Mutating a minibinder against a type 11 methyltransferase

The target is a type 11 methyltransferase from Alphaproteobacteria, possibly a single domain of it. The binder has 65 residues and three helices. Every structure and outcome here is computed, and no affinity has been measured.

Target sequence: MGDYLTLEPSAGTGQLARALIAAGHSPQELTMIERHHALAAALRKIGPTIHRCFLDYAEDVKGRAVFPRIVMNPPFRDVRKHIEAAHSLLDRGGHMEPATLVALVPVTFEHPEAEHLETLPPDTFSTARVHTKIIRIRR

Starting design: MSRFRREFSDDDWYVLALLAFAAGQLLAAGGDEDEAADRVEELAREAFSKPTYEERREFVRRRLR

Modelled complex:
Amino acid sequence: MGDYLTLEPSAGTGQLARALIAAGHSPQELTMIERHHALAAALRKIGPTIHRCFLDYAEDVKGRAVFPRIVMNPPFRDVRKHIEAAHSLLDRGGHMEPATLVALVPVTFEHPEAEHLETLPPDTFSTARVHTKIIRIRR
Amino acid sequence: MSRFRREFSDDDWYVLALLAFAAGQLLAAGGDEDEAADRVEELAREAFSKPTYEERREFVRRRLR
Repeated sequence: MGDYLTLEPSAGTGQLARALIAAGHSPQELTMIERHHALAAALRKIGPTIHRCFLDYAEDVKGRAVFPRIVMNPPFRDVRKHIEAAHSLLDRGGHMEPATLVALVPVTFEHPEAEHLETLPPDTFSTARVHTKIIRIRR
Repeated sequence: MSRFRREFSDDDWYVLALLAFAAGQLLAAGGDEDEAADRVEELAREAFSKPTYEERREFVRRRLR
């Protein structure tokens, strides 16, 4: 199987992108979306970056752009909107293996196609007692 | 050629997601952004030096507690 295009819808300061690259992912096959211009400028030093609101980007490219791999840590205030937008772009794009979306979401988040992968400890890295889980959506 | 080939399985994407989300948790706990990013990069390199998915997963899970 060949290389995969990977979307990171809300890349922030690039911690996920840098982890992907350190693990062996090609920087050129990573597409990052970031709405804040200073953050987007810094992300361009790491890999391809689109300076846009992800929800607007997804609506504009719906039906035209597809991503076989999506990894996201969405804003929890709008988690459902972000997951649905990313899901609309999820497609194998000619690859034989299923397209895969992996996301960090609140434990209360439900989606009919989401597979629960892992519930994270609430006090591992936060004093706010945020209860989160990792889900996977395949297509 | 082979050095640019990436063979991430669905299970390896889970390990990558764990690493990325660990970085987010470190920042939420008030950590320095550059230090958190450096730590996650180091953990990613170490995790993917392991030969099997189970070893990669266990290494990362231990760091999440």

The starting design lays its first helix across the target. Binder W13 sits among target T6, L20, H25, R69 and V71, binder Y14 hydrogen-bonds to target E118, and binder F21 rests against target L104 and I134. The second helix runs along target R18, A19, A22 and A23, while the third reaches target E118 and F125. Each mutant is made from the incumbent, the best design so far, and compared with it. Mutated positions always belong to the binder.

1. Do L to S at position 26 and D to E at position 34 improve binding? Prediction: No, they are roughly neutral, and the starting design stays. On the first helix, serine gives up leucine's packing against target F125. On the second, the longer glutamate reaches a salt bridge with target R18. The loss and gain may cancel, or both may matter little.

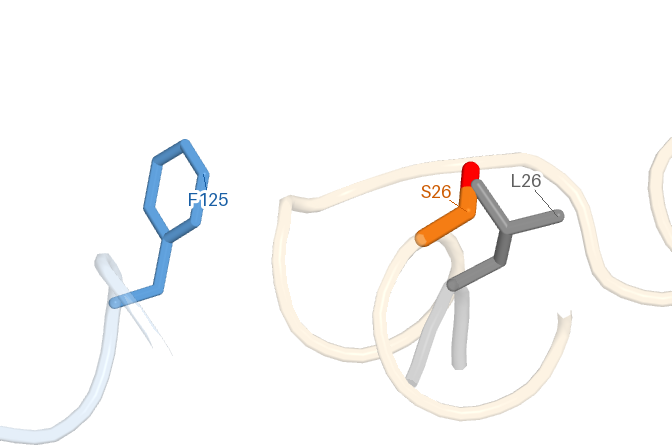
L to S at position 26 beside target F125, with the old side chain gray, the new one orange and target residues blue. In every panel, a dashed line is a polar contact in that particular model; the text goes by what most predictions agree on, which may be fewer bonds.

2. Which way do Q to T at position 25 and A to G at position 28 shift affinity? Prediction: Neither way, so the incumbent stays. Both lie in the first helix. Glutamine packs against target F125, which the shorter threonine only grazes, and position 28 has no steady contact with either residue. This edge of the interface seems tolerant of trimming.

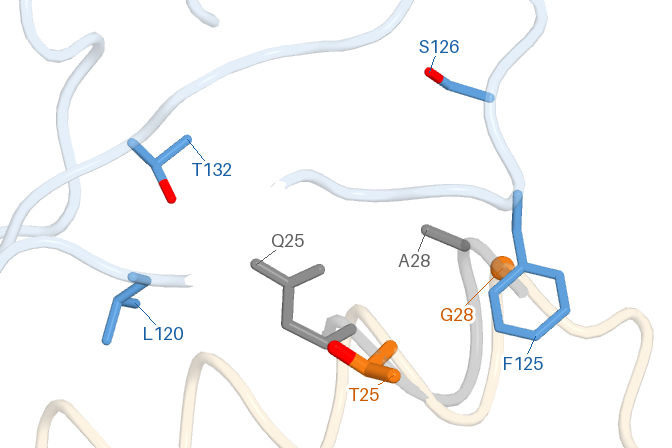
Q to T at position 25 and A to G at position 28, with target L120, F125, S126 and T132.

3. Does the mutant with A to V at position 23 and F to Y at position 48 bind more or less avidly? Prediction: About equally, and it is not kept. In the incumbent, binder A23 meets target Q15 and binder F48 meets target A23. Both replacements are a little larger, but the mutant cannot be placed reliably, so their fit is unknown.

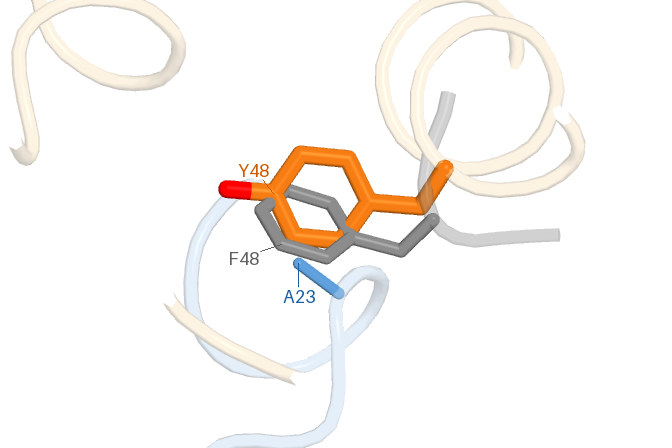
F to Y at position 48, with target A23.

4. With W to S at position 13, Y to F at position 14 and L to E at position 64, would the binder hold on more firmly? Prediction: No, less firmly, and the incumbent stands. Serine removes the large ring lying among target L20, H25 and V71. Phenylalanine lacks tyrosine's hydroxyl for bonding to target E118, and glutamate puts a charge where leucine meets target F125. Any of these could hurt, and the mutant's placement is too uncertain to say which.

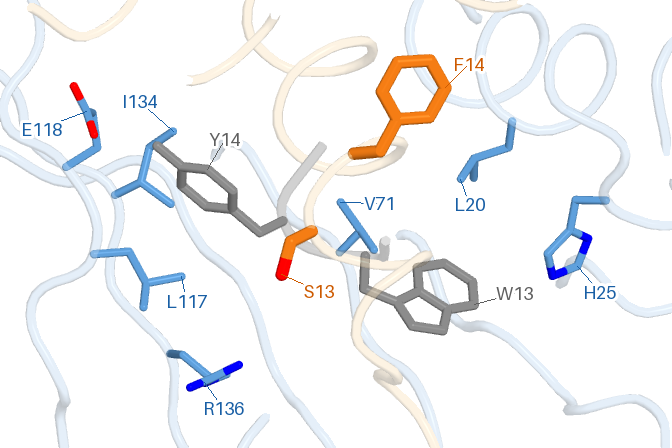
W to S at position 13 and Y to F at position 14, laid onto the earlier design's pose, with target L20, H25, V71, L117, E118, I134 and R136.

5. Do L to Y at position 18 and Q to L at position 25 improve binding? Prediction: No, the effect is about neutral, and neither is kept. The original first-helix residues touch target I134 and F125, respectively. A ring and a leucine might seem suited to such nonpolar neighbors, but no trustworthy pose shows whether they reach them.

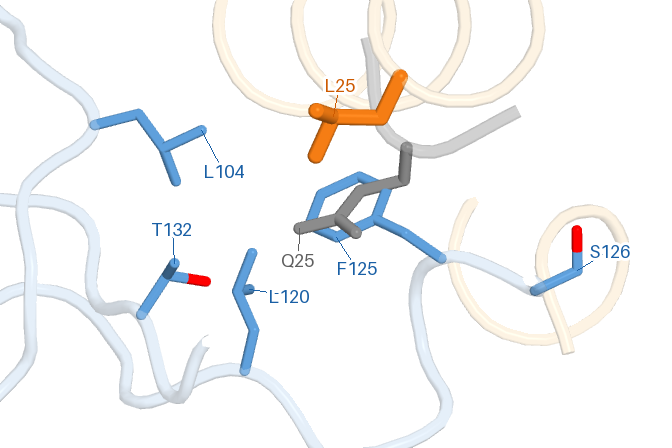
Q to L at position 25, with target L104, L120, F125, S126 and T132.

6. In which direction does W to F at position 13 move affinity? Prediction: Upward, and this mutant becomes the incumbent. The smaller ring keeps target T6 and R69, leaves L20, H25 and V71, and picks up I70, T100 and V102. The pose shifts, with binder R6 and F8 slipping off target G24 and binder F4 reaching it. This lone mutation earns the credit, perhaps because phenylalanine settles more easily against the target's strands while remaining hydrophobic.

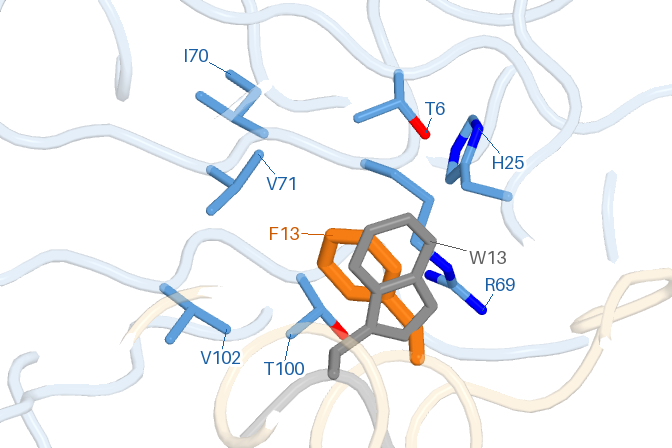
W to F at position 13, with target T6, H25, R69, I70, V71, T100 and V102.

7. Is binding more or less avid with F to Y at position 4, A to R at position 17 and R to F at position 61? Prediction: Less avid, so the incumbent remains. The pose moves, and binder Y4 loses the loop's contact with target A23 and G24. Binder R17 lies against target I134, whereas alanine meets V102, and binder F61 forfeits the salt bridge to target E118. A large charged residue on a nonpolar surface and a lost charge pair are both plausible costs.

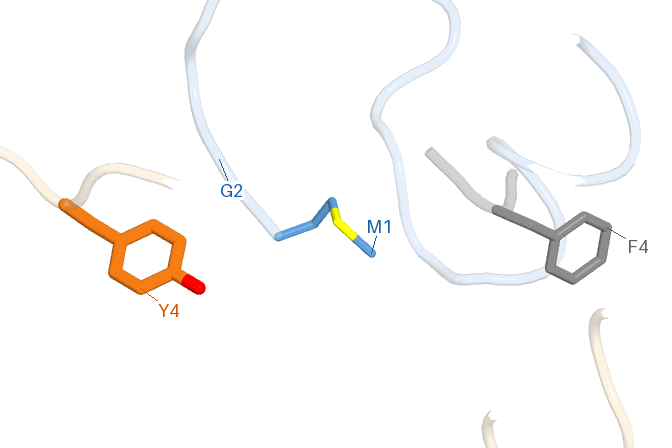
F to Y at position 4, with the old binder laid onto the new pose and target M1 and G2 drawn.

8. Given R to H at position 5 and Y to H at position 14, would the binder grip more firmly? Prediction: Yes, far more firmly, and both are carried forward. Loop position 5 has no steady contact before or after. At position 14, the incumbent's tyrosine packs against target V102 and L117, whereas histidine meets L117, E118 and I134 and hydrogen-bonds to E118. The pose shifts, returning binder F8 to target A23, G24 and H25. The compact polar ring is the likelier cause, though it is not tested alone.

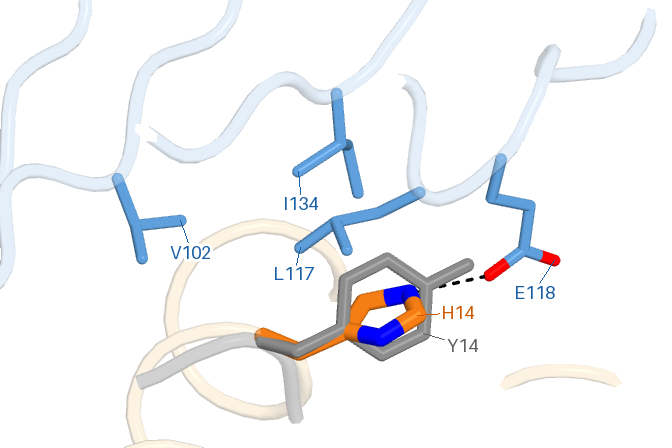
Y to H at position 14, with the old binder laid onto the new pose and target V102, L117, E118 and I134 drawn.

9. Do D to E at position 11, L to M at position 19 and L to F at position 64 improve binding? Prediction: No, they make it far worse and are dropped. Binder E11 loses aspartate's salt bridge to target R136, and binder M19 only brushes target A19, where leucine packs. Position 64 stays marginal near target P121, while binder F21 loses target T132. The first helix may depend on side-chain length and shape as well as chemical class.

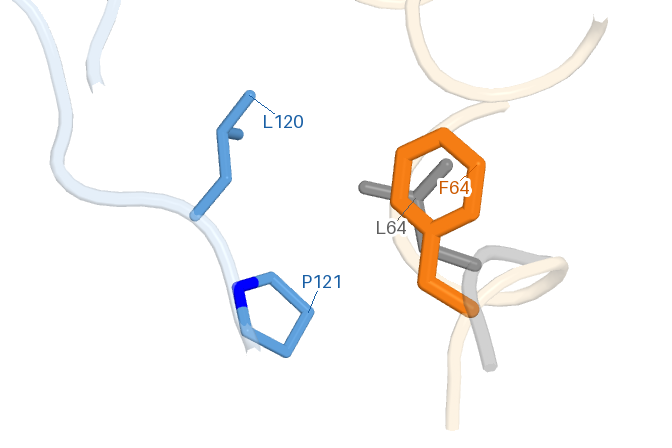
L to F at position 64, with target L120 and P121.

10. How do E to I at position 7 and A to G at position 37 shift affinity? Prediction: Upward, giving a new incumbent. Loop position 7 has no steady contact either way, and glycine in the second helix loosens alanine's packing against target R18. Elsewhere, binder R6 gains hydrogen bonds to the backbone of target A23 and G24, and binder V40 meets target A19. The benefit may be indirect, since the mutated residues' own contacts do not explain it.

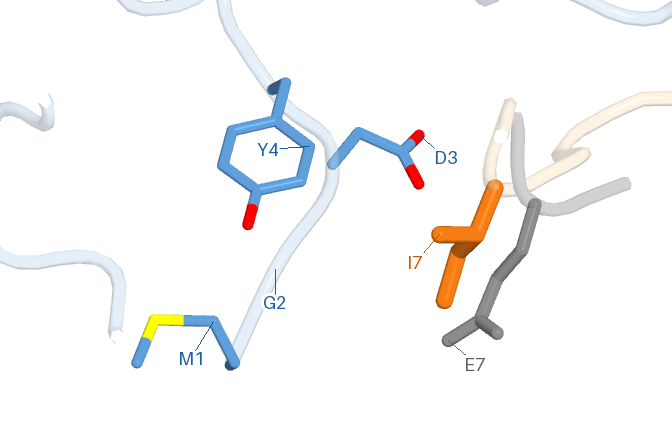
E to I at position 7, with target M1, G2, D3 and Y4.

11. Does the mutant with D to E at position 10 and L to I at position 64 bind more or less avidly? Prediction: Equally avidly, and the incumbent holds. At the start of the first helix, glutamate keeps the hydrogen bond to target T100 and the salt bridge to R138, but loses the one to R69. Isoleucine packs against target P121 just as leucine does. Either acid appears to serve at position 10.

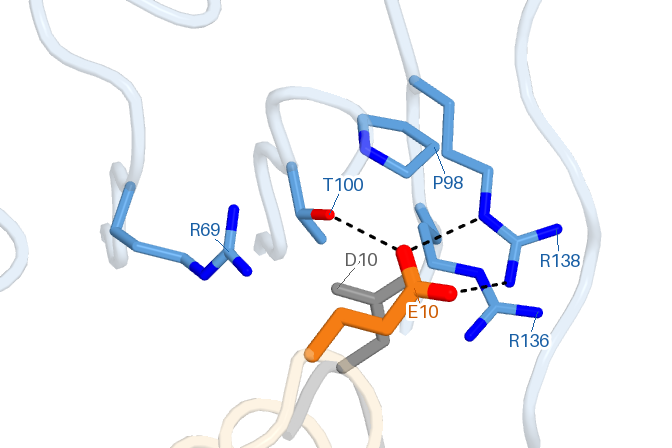
D to E at position 10, with target R69, P98, T100, R136 and R138.

12. Would H to R at position 5 and E to P at position 33 give a firmer hold? Prediction: No, about the same hold, and neither is adopted. Arginine keeps the contact with target S26 and adds a salt bridge to target E29. Proline preserves the packing on target T13 and the backbone hydrogen bond to Q15. That arginine can return without evident cost suggests position 14 drove the gain in mutant 8.

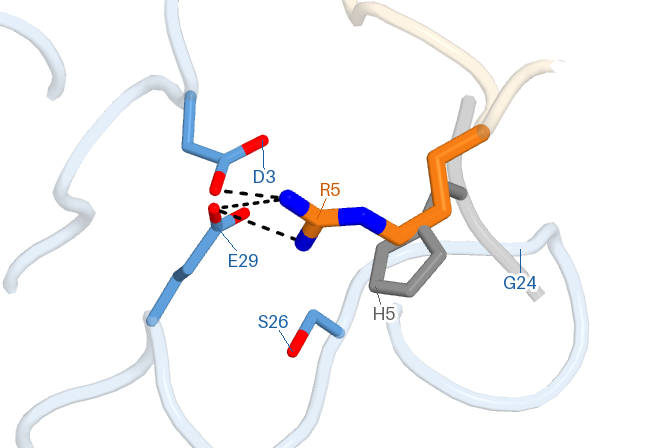
H to R at position 5, with target D3, G24, S26 and E29.

13. Do R to K at position 3, A to M at position 44 and R to P at position 45 improve binding? Prediction: No, they worsen it greatly, and the incumbent stays. Binder R3 has no steady contact, A44 packs against target A19, and R45 skims target A22. Methionine could crowd the facing helices, and proline could disrupt the binder's second helix. Without a dependable pose, both remain conjectures.

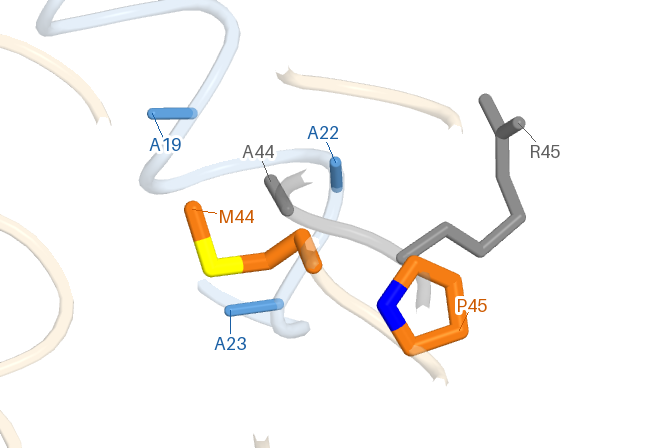
A to M at position 44 and R to P at position 45, with target A19, A22 and A23.

14. Which way does affinity go with F to Y at position 4, D to F at position 38 and R to K at position 65? Prediction: Sharply downward, so none is kept. Binder Y4 gains contact with target I21, S26 and P27, and binder K65 just reaches target F125. However, binder F38 cannot replace aspartate's salt bridge to target R18, and binder F21 loses target L104. Those losses may outweigh the extra loop contacts.

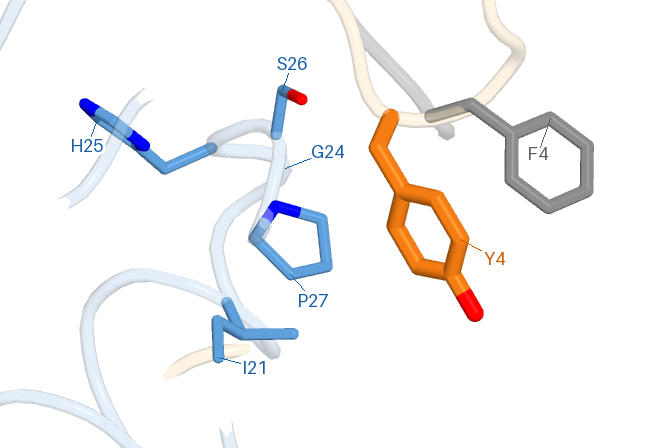
F to Y at position 4, with target I21, G24, H25, S26 and P27.

15. Is binding more or less avid after A to E at position 17 and D to E at position 34? Prediction: Less avid, and the incumbent remains. Binder E17 keeps target I134, adds V71 and A103, and hydrogen-bonds to the backbone of M72. Binder E34 forms a salt bridge with target R18, while binder R6 loses its bond to target A23. Because E34 also appears in neutral mutant 1, suspicion falls on position 17, where burying a charge may cost more than the new contacts repay.

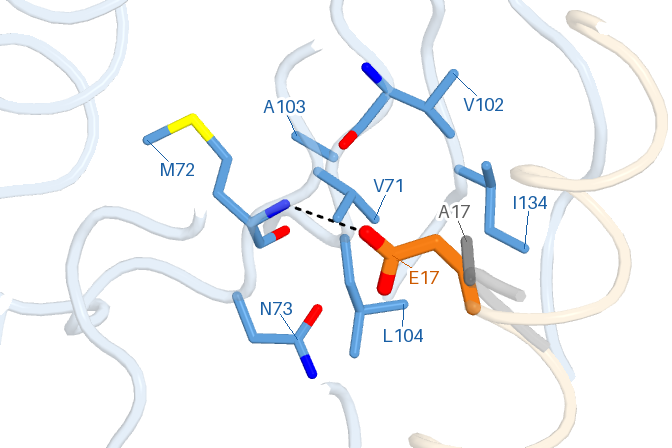
A to E at position 17, with target V71, M72, N73, V102, A103, L104 and I134.

16. With R to Y at position 6, D to Y at position 10 and F to L at position 48, would the binder hold more firmly? Prediction: No, far less firmly, and the mutant is discarded. In the incumbent, binder R6 bonds to the backbone of target A23 and G24, D10 pairs with target R69 and R138, and F48 covers target A23. Tyrosine cannot supply aspartate's charge, but the mutant's position is too uncertain to apportion blame.

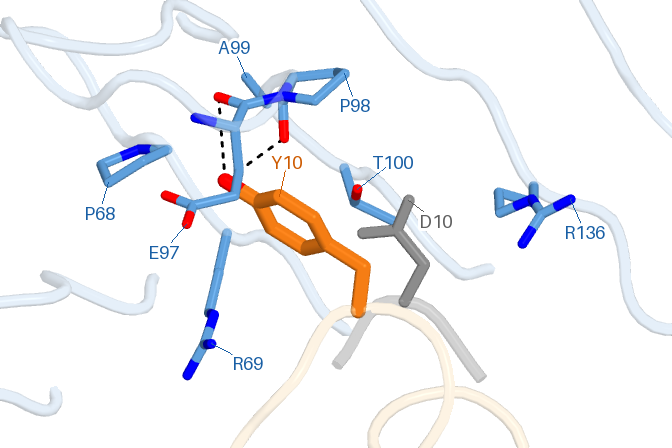
D to Y at position 10, with target P68, R69, E97, P98, A99, T100 and R136.

17. Do F to L at position 8, D to T at position 32 and L to I at position 43 improve binding? Prediction: Yes, and all are carried forward. Binder L8 keeps the loop against target A23 and H25 but releases G24. Positions 32 and 43 have no steady contact before or after. Binder D11 gains a salt bridge to target R138, and binder V40 moves from target A19 to Q15. A subtle reseating may help, though no single mutation can be credited.

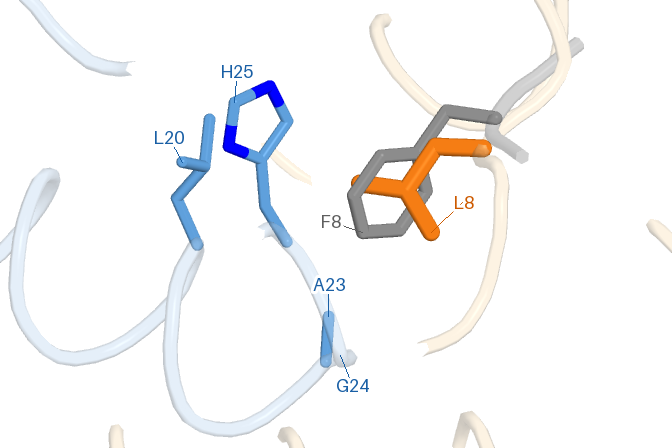
F to L at position 8, with target L20, A23, G24 and H25.

18. In which direction do A to H at position 28, F to K at position 48 and R to Y at position 61 shift affinity? Prediction: Far downward, so the incumbent stands. Binder H28 and K48 scarcely meet target F125 and A23, respectively, where the old residues pack. Binder Y61 hydrogen-bonds to target E118 but gives up the salt bridge, and the pose shifts. Weaker nonpolar packing and the missing charge pair may both contribute.

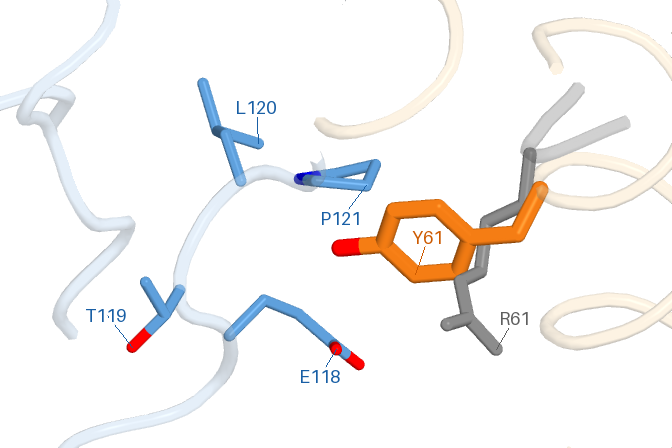
R to Y at position 61, with target E118, T119, L120 and P121.

The best design overall is mutant 17, which also carries the mutations of mutants 6, 8 and 10. It is predicted to bind far better than the start, and its modelled interface is confident.

Final design: MSRFHRILSDDDFHVLALLAFAAGQLLAAGGTEDEAGDRVEEIAREAFSKPTYEERREFVRRRLR

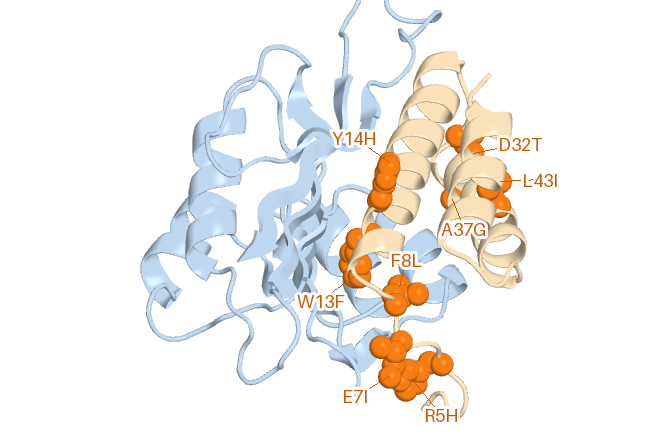
The final complex, with the target pale blue, the binder pale orange and side chains that differ from the start as orange spheres.

The predictions favor a first helix with moderately sized rings: phenylalanine at position 13 against target T6, L20, R69, V71 and V102, and histidine at position 14 bonding to target E118. Binder L18 and F21 extend the nonpolar contact over target I134, L104 and L120, though their importance is not isolated. Position 17 seems best left small and uncharged.

They also favor complementary charges around that core: an acid at position 10 for target R138, aspartate at 11 for target R136 and R138, aspartate at 38 for target R18, and arginine at 61 for target E118. Along the target's helix, the best design places alanine at 44 against A19, and leucine at 8 and phenylalanine at 48 against A23, with arginine at 6 bonding to the backbone nearby.

The changes to avoid, inferred from mutants with several mutations at once, are a charge at position 17, a ring in place of the charge at 10, 38 or 61, and bulk or proline at 44 and 45. Extra contacts alone are no guarantee of better predicted binding.